# Recognizing a mixed polar and nonpolar surface on an FMN reductase

A protein surface that mingles leucine, methionine and tyrosine with arginine, histidine and asparagine poses a double problem. A binder must cover the nonpolar groups while compensating any polar groups it deprives of water. The site considered here, on an NADPH-dependent FMN reductase, is such a surface, and its intended partner is a helical minibinder of 72 residues.

Target sequence: MKIVVLTGSPHKNGTSFLLADKFIEGAEESGHEVYRFDSAFKDLNPCLGCNHCLRHNSICIHEDDMRELNPKLIEADLIVFCTPLYYFGMTAQIKMVIDRFYANNLKLMNDKKAVLLATAADNLDWTMSSLEYHYETICKYLGYENRGIILATGCNVRSDIEMTDYPNQAYELGKNL

Starting binder sequence: QSIPERIREGLENHDLAALRRLFEEVQSEANRRDNDGSPEDDPDALAYLDYLTDSLVALNDSIMRLRREAKQ

All structures and binding outcomes described here come from computation, and none has been measured. Each design is made from the current lead, the best sequence so far, and is compared with it. The starting binder is the first lead, although it has no reliably modelled position on the target.

## Along binder helices 2 and 4

The first design combines D34V in helix 2 with L49M and R67K in helix 4, and predicted affinity is essentially unchanged. The substitutions remove a negative charge, make a nonpolar side chain more flexible and exchange one cation for another. Neither version of the binder settles into a clear pose, so there are no dependable contacts to compare.

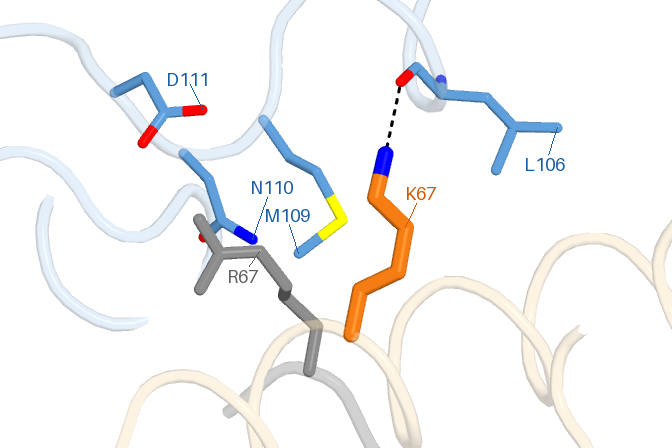
Binder substitution R67K near target L106, M109, N110 and D111, with the old side chain in gray, the new one in orange and target residues in blue. Dashes in these pictures mark polar contacts in a single prediction; only those that persist from model to model count as bonds in the text.

V57M, in helix 4, leaves computed binding about where it was. Methionine reaches farther than valine and can adapt to an uneven surface, but the binder's placement remains uncertain.

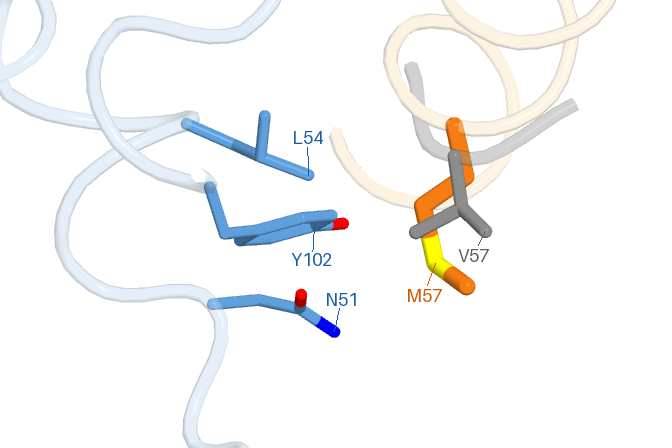
Binder substitution V57M with target N51, L54 and Y102.

With L49F, also in helix 4, predicted affinity decreases. A rigid aromatic ring replaces a branched aliphatic group, and without a trustworthy pose the loss cannot be traced to a contact.

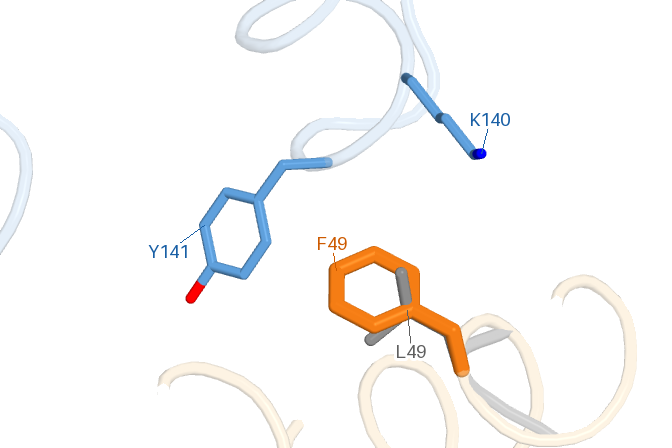
Binder substitution L49F with target K140 and Y141, the old binder overlaid on the new pose.

Combining R20K and F23L in helix 2 with T53V and L56Y in helix 4 brings a predicted loss. Among other changes, helix 2 gives up an aromatic ring and helix 4 acquires one. The complex is still poorly defined, and no single substitution can be blamed.

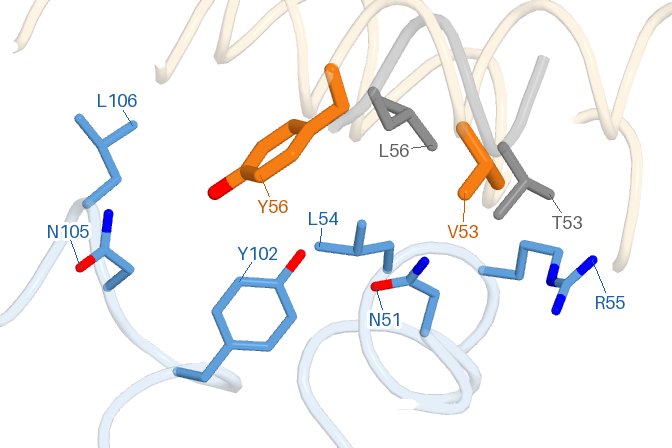
Binder substitutions T53V and L56Y with target N51, L54, R55, Y102, N105 and L106.

Computed binding goes down with T53W alone. Like valine in the preceding design, tryptophan removes the threonine hydroxyl, which may mean that a small polar residue suits binder position 53. No reliable geometry is available to support that inference.

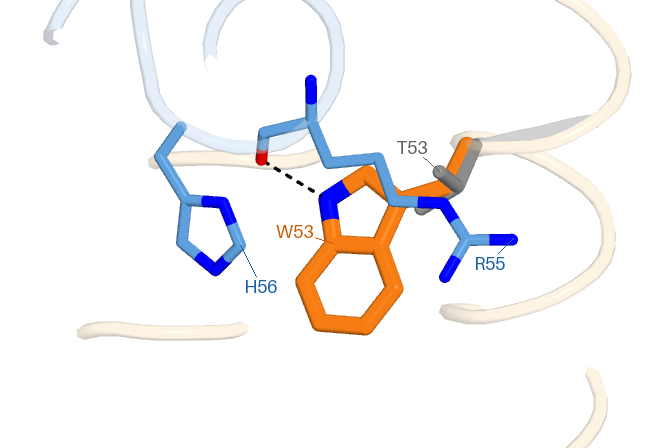
Binder substitution T53W with target R55 and H56, the old binder overlaid on the new pose.

D34E makes no appreciable difference to predicted affinity. Glutamate keeps the negative charge and extends it by one methylene group, and the binding mode stays unresolved. None of the substitutions so far is carried forward.

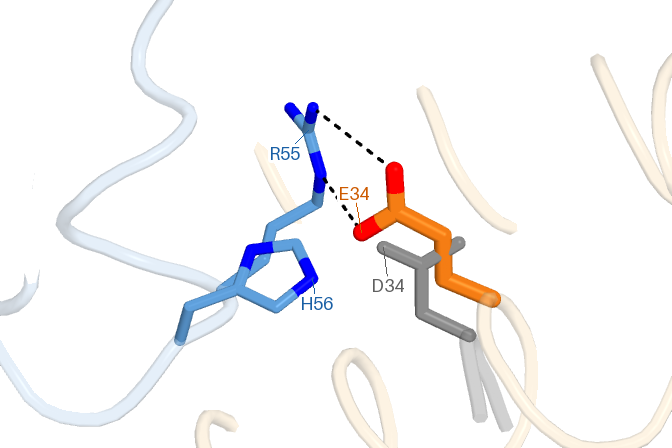
Binder substitution D34E with target R55 and H56.

## The middle of helix 4

N60T produces a large predicted gain. The binder now adopts a well-defined pose, with its T60 resting against target L106. Asparagine ends in a polar amide that is costly to bury against a leucine, whereas threonine offers a methyl group on a compact side chain. This combination of small size and modest nonpolar character plausibly lets the helix lie close to the target. The design becomes the current lead.

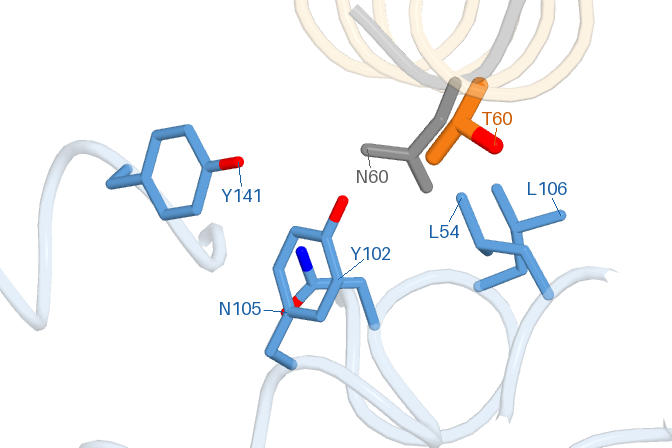
Binder substitution N60T with target L54, Y102, N105, L106 and Y141.

## The edges of the interface

Predicted affinity increases when N31G and N35D in helix 2 are joined by R65Q in helix 4. Binder N31 forms hydrogen bonds to target H56 and the backbone of target R55, while its replacement, G31, only grazes those residues. Binder position 35 brushes target H56 before and after, and position 65 has no lasting contact in either form.

Elsewhere, binder T53 gains a hydrogen bond to target R55, and binder L56 comes to lie against the same arginine. Binder R67 and R68 lose, respectively, a backbone hydrogen bond and a packing contact with target M109. Removing the side chain at position 31 may let the binder settle differently around target R55, and the added negative charge may suit that cationic neighborhood, but the effects cannot be separated. All three substitutions are kept.

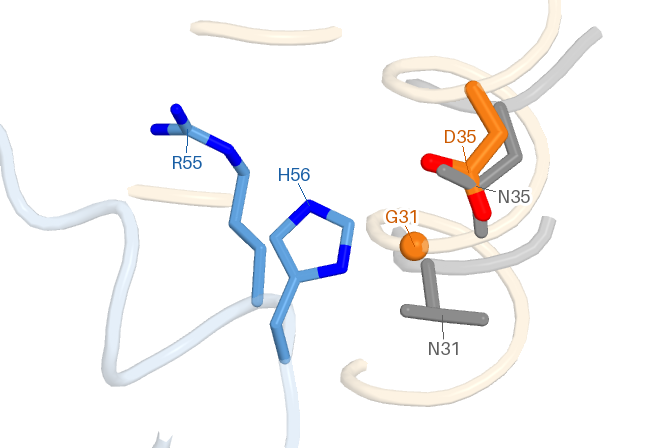
Binder substitutions N31G and N35D with target R55 and H56.

The next design carries G37P, P39V and D41G in helix 3 together with K71A in helix 4, and computed binding goes up. The helix 3 positions make no persistent contact with the target before or after. Binder K71 lies against target N110 and hydrogen-bonds to the backbone of target G143, whereas A71 only skims N110. Meanwhile, binder Q27 gains packing against target N57.

These contacts do not readily explain the gain. Moving glycine and proline residues alters backbone flexibility, so an indirect effect on the binder's shape is possible. All four substitutions pass into the current lead.

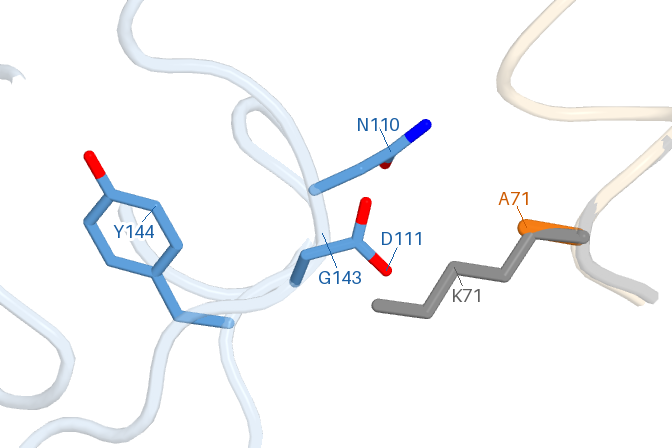
Binder substitution K71A with target N110, D111, G143 and Y144.

## The face opposite target L54 and L106

F23L, L56Y, T60I and R68W together cause a large predicted loss. In the current lead, binder F23 and T60 both press against target L106, binder L56 meets target L54 and R55, and binder R68 hydrogen-bonds to the backbone of target Y141. The variant can no longer be placed with confidence. Larger residues at positions 56 and 60 may crowd the interface, while leucine covers less area than phenylalanine and tryptophan lacks arginine's flexible reach. Any of these could contribute, and the lead stands.

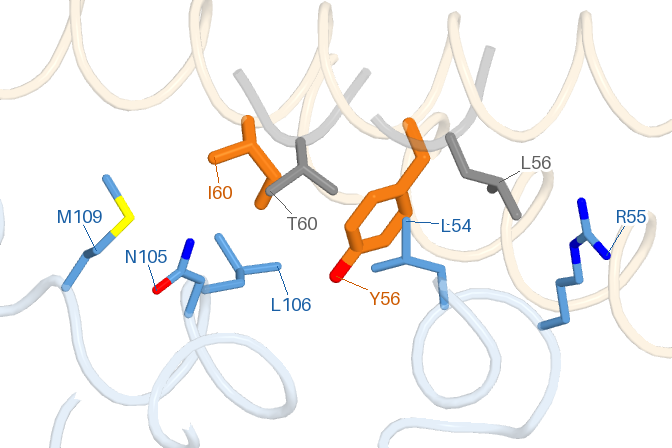
Binder substitutions T60I and L56Y with target L54, R55, N105, L106 and M109.

## Around the binder's periphery

R20E leaves predicted affinity about level. Neither arginine nor glutamate at this helix 2 position engages the target steadily, which probably explains why even a charge reversal is tolerated. The substitution is not retained.

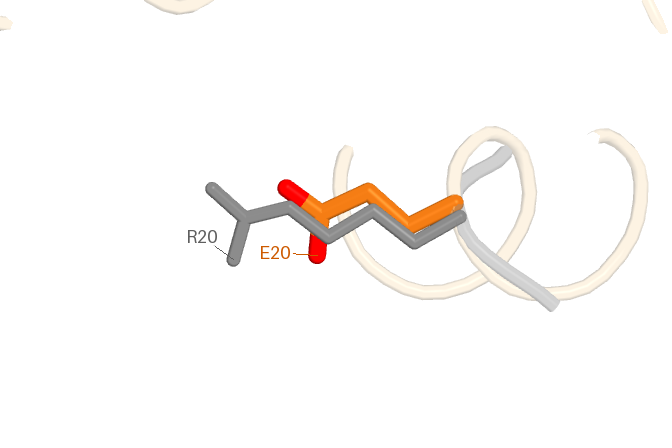
Binder substitution R20E, with no target residue near enough to be drawn.

Computed binding also holds steady with I3L in helix 1, H14K in a loop and P43G in helix 4. Old and new residues alike lack sustained contact with the target, consistent with their small net effect. The current lead is unchanged.

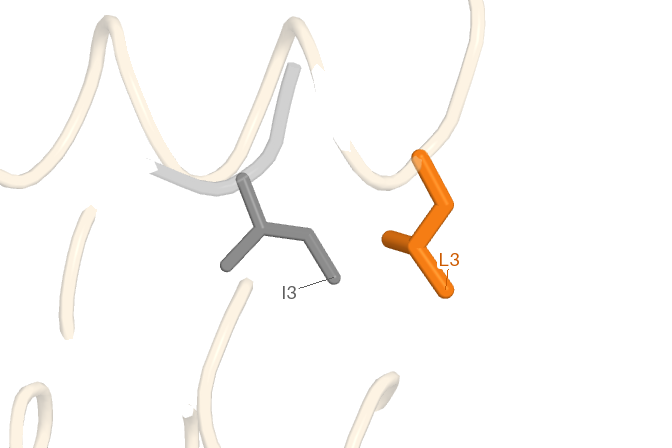
Binder substitution I3L, the old binder overlaid on the new pose, with no target residue within drawing range.

## The patch around target R55 and H56

With Q27F, D34Y and T60F, predicted affinity decreases sharply. In the lead, binder Q27 hydrogen-bonds to the backbone of target L54 and lies along target R55 and N57. Binder D34 sits against target R55 and H56, forming a salt bridge with the arginine and a hydrogen bond with the histidine.

Phenylalanine cannot reproduce the glutamine's hydrogen bond, tyrosine lacks the aspartate's charge, and a ring at binder position 60 may be too large beside target L106. The variant has no dependable pose, so these explanations remain inferences. It is set aside.

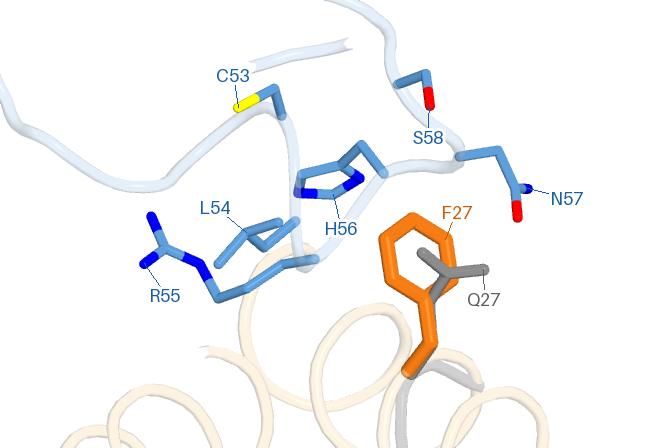
Binder substitution Q27F, overlaid on the earlier pose, with target C53, L54, R55, H56, N57 and S58.

A design bearing G31S, D34Q, T53I and T60I gives a large predicted loss. Its orientation on the target becomes uncertain. Glutamine at binder position 34 can still form hydrogen bonds but cannot make the salt bridge to target R55, and serine adds a side chain where binder G31 approaches target R55 and H56. The isoleucines put larger, wholly nonpolar groups where binder T53 meets target N51 and binder T60 meets target L106. Lost charge and crowding are both plausible causes, and none of these substitutions is kept.

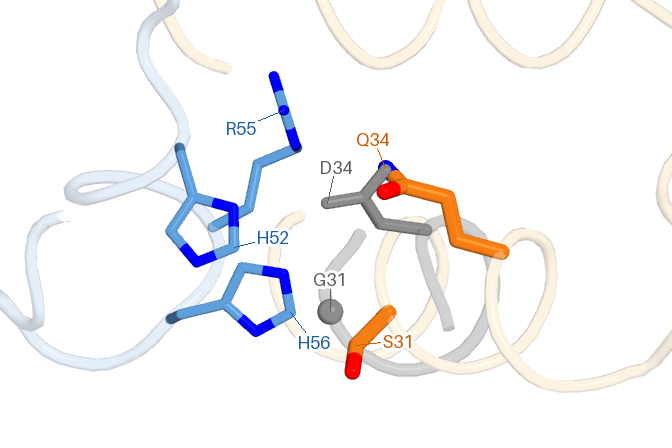
Binder substitutions D34Q and G31S, overlaid on the earlier pose, with target H52, R55 and H56.

## Helix 4 and the surroundings of target M109

Computed binding goes down steeply with V57L, M64V and R67Q. Binder V57 lightly contacts target N51, L54 and Y102, and the leucine replacing it sits more firmly against L54. However, binder M64 spans target N105, M109 and Y141, while the shorter valine reaches only M109. Binder R67 lies against target M109 and hydrogen-bonds to the backbone of target L106, whereas glutamine merely brushes target N110. Binder L56 also loses its packing against target R55. The shorter reach at positions 64 and 67 probably outweighs any benefit at 57, though no design isolates these changes. The lead stays as it is.

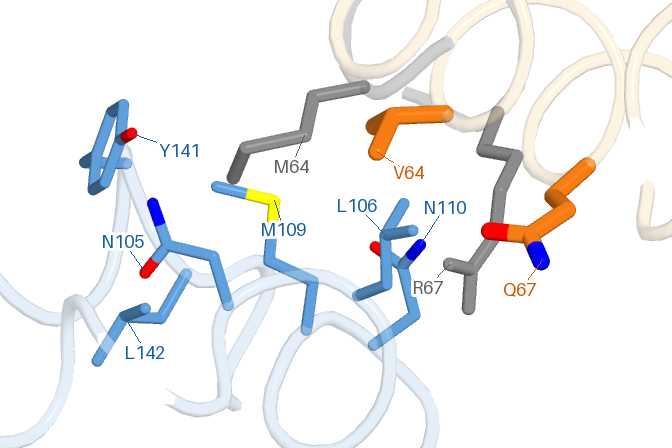
Binder substitutions M64V and R67Q with target N105, L106, M109, N110, Y141 and L142.

## The interface as a whole

The best design overall carries N31G, N35D, G37P, P39V, D41G, N60T, R65Q and K71A. It shows a large predicted gain over the starting binder and has a confidently modelled interface.

Final binder sequence: QSIPERIREGLENHDLAALRRLFEEVQSEAGRRDDDPSVEGDPDALAYLDYLTDSLVALTDSIMQLRREAAQ

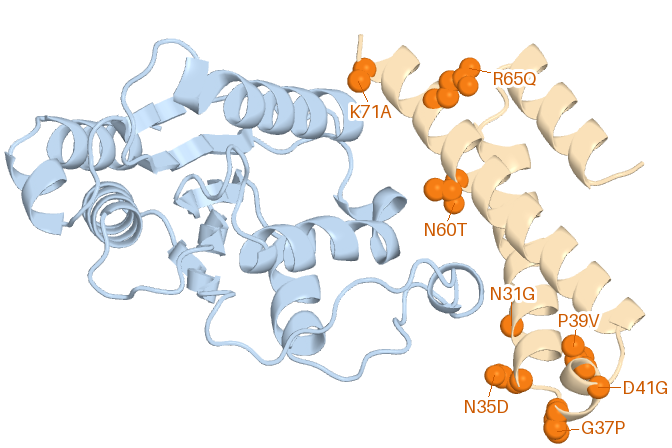
The final complex, with the target in pale blue, the binder in pale orange and side chains that differ from the start as orange spheres.

The predictions favor a binder whose helices 2 and 4 cover target L106 with F23, T60 and I63. The clearest evidence is at position 60, where compact threonine in place of asparagine is enough to define the pose. Around target N51 and L54 through N57, the favored binder supplies a hydrogen-bonding Q27, an acidic D34 and close packing from A30, T53 and L56, with glycine at position 31. Toward target M109 and Y141 it uses long, flexible side chains: M64 for packing, and R67 and R68 for hydrogen bonds to the target backbone.

The same predictions argue against phenylalanine at binder position 49 and tryptophan at 53. With less certainty, because the substitutions come in groups, they also disfavor enlarging position 60, placing tyrosine at 56, trimming F23, removing the amide of Q27 or the charge of D34, and shortening M64 or R67.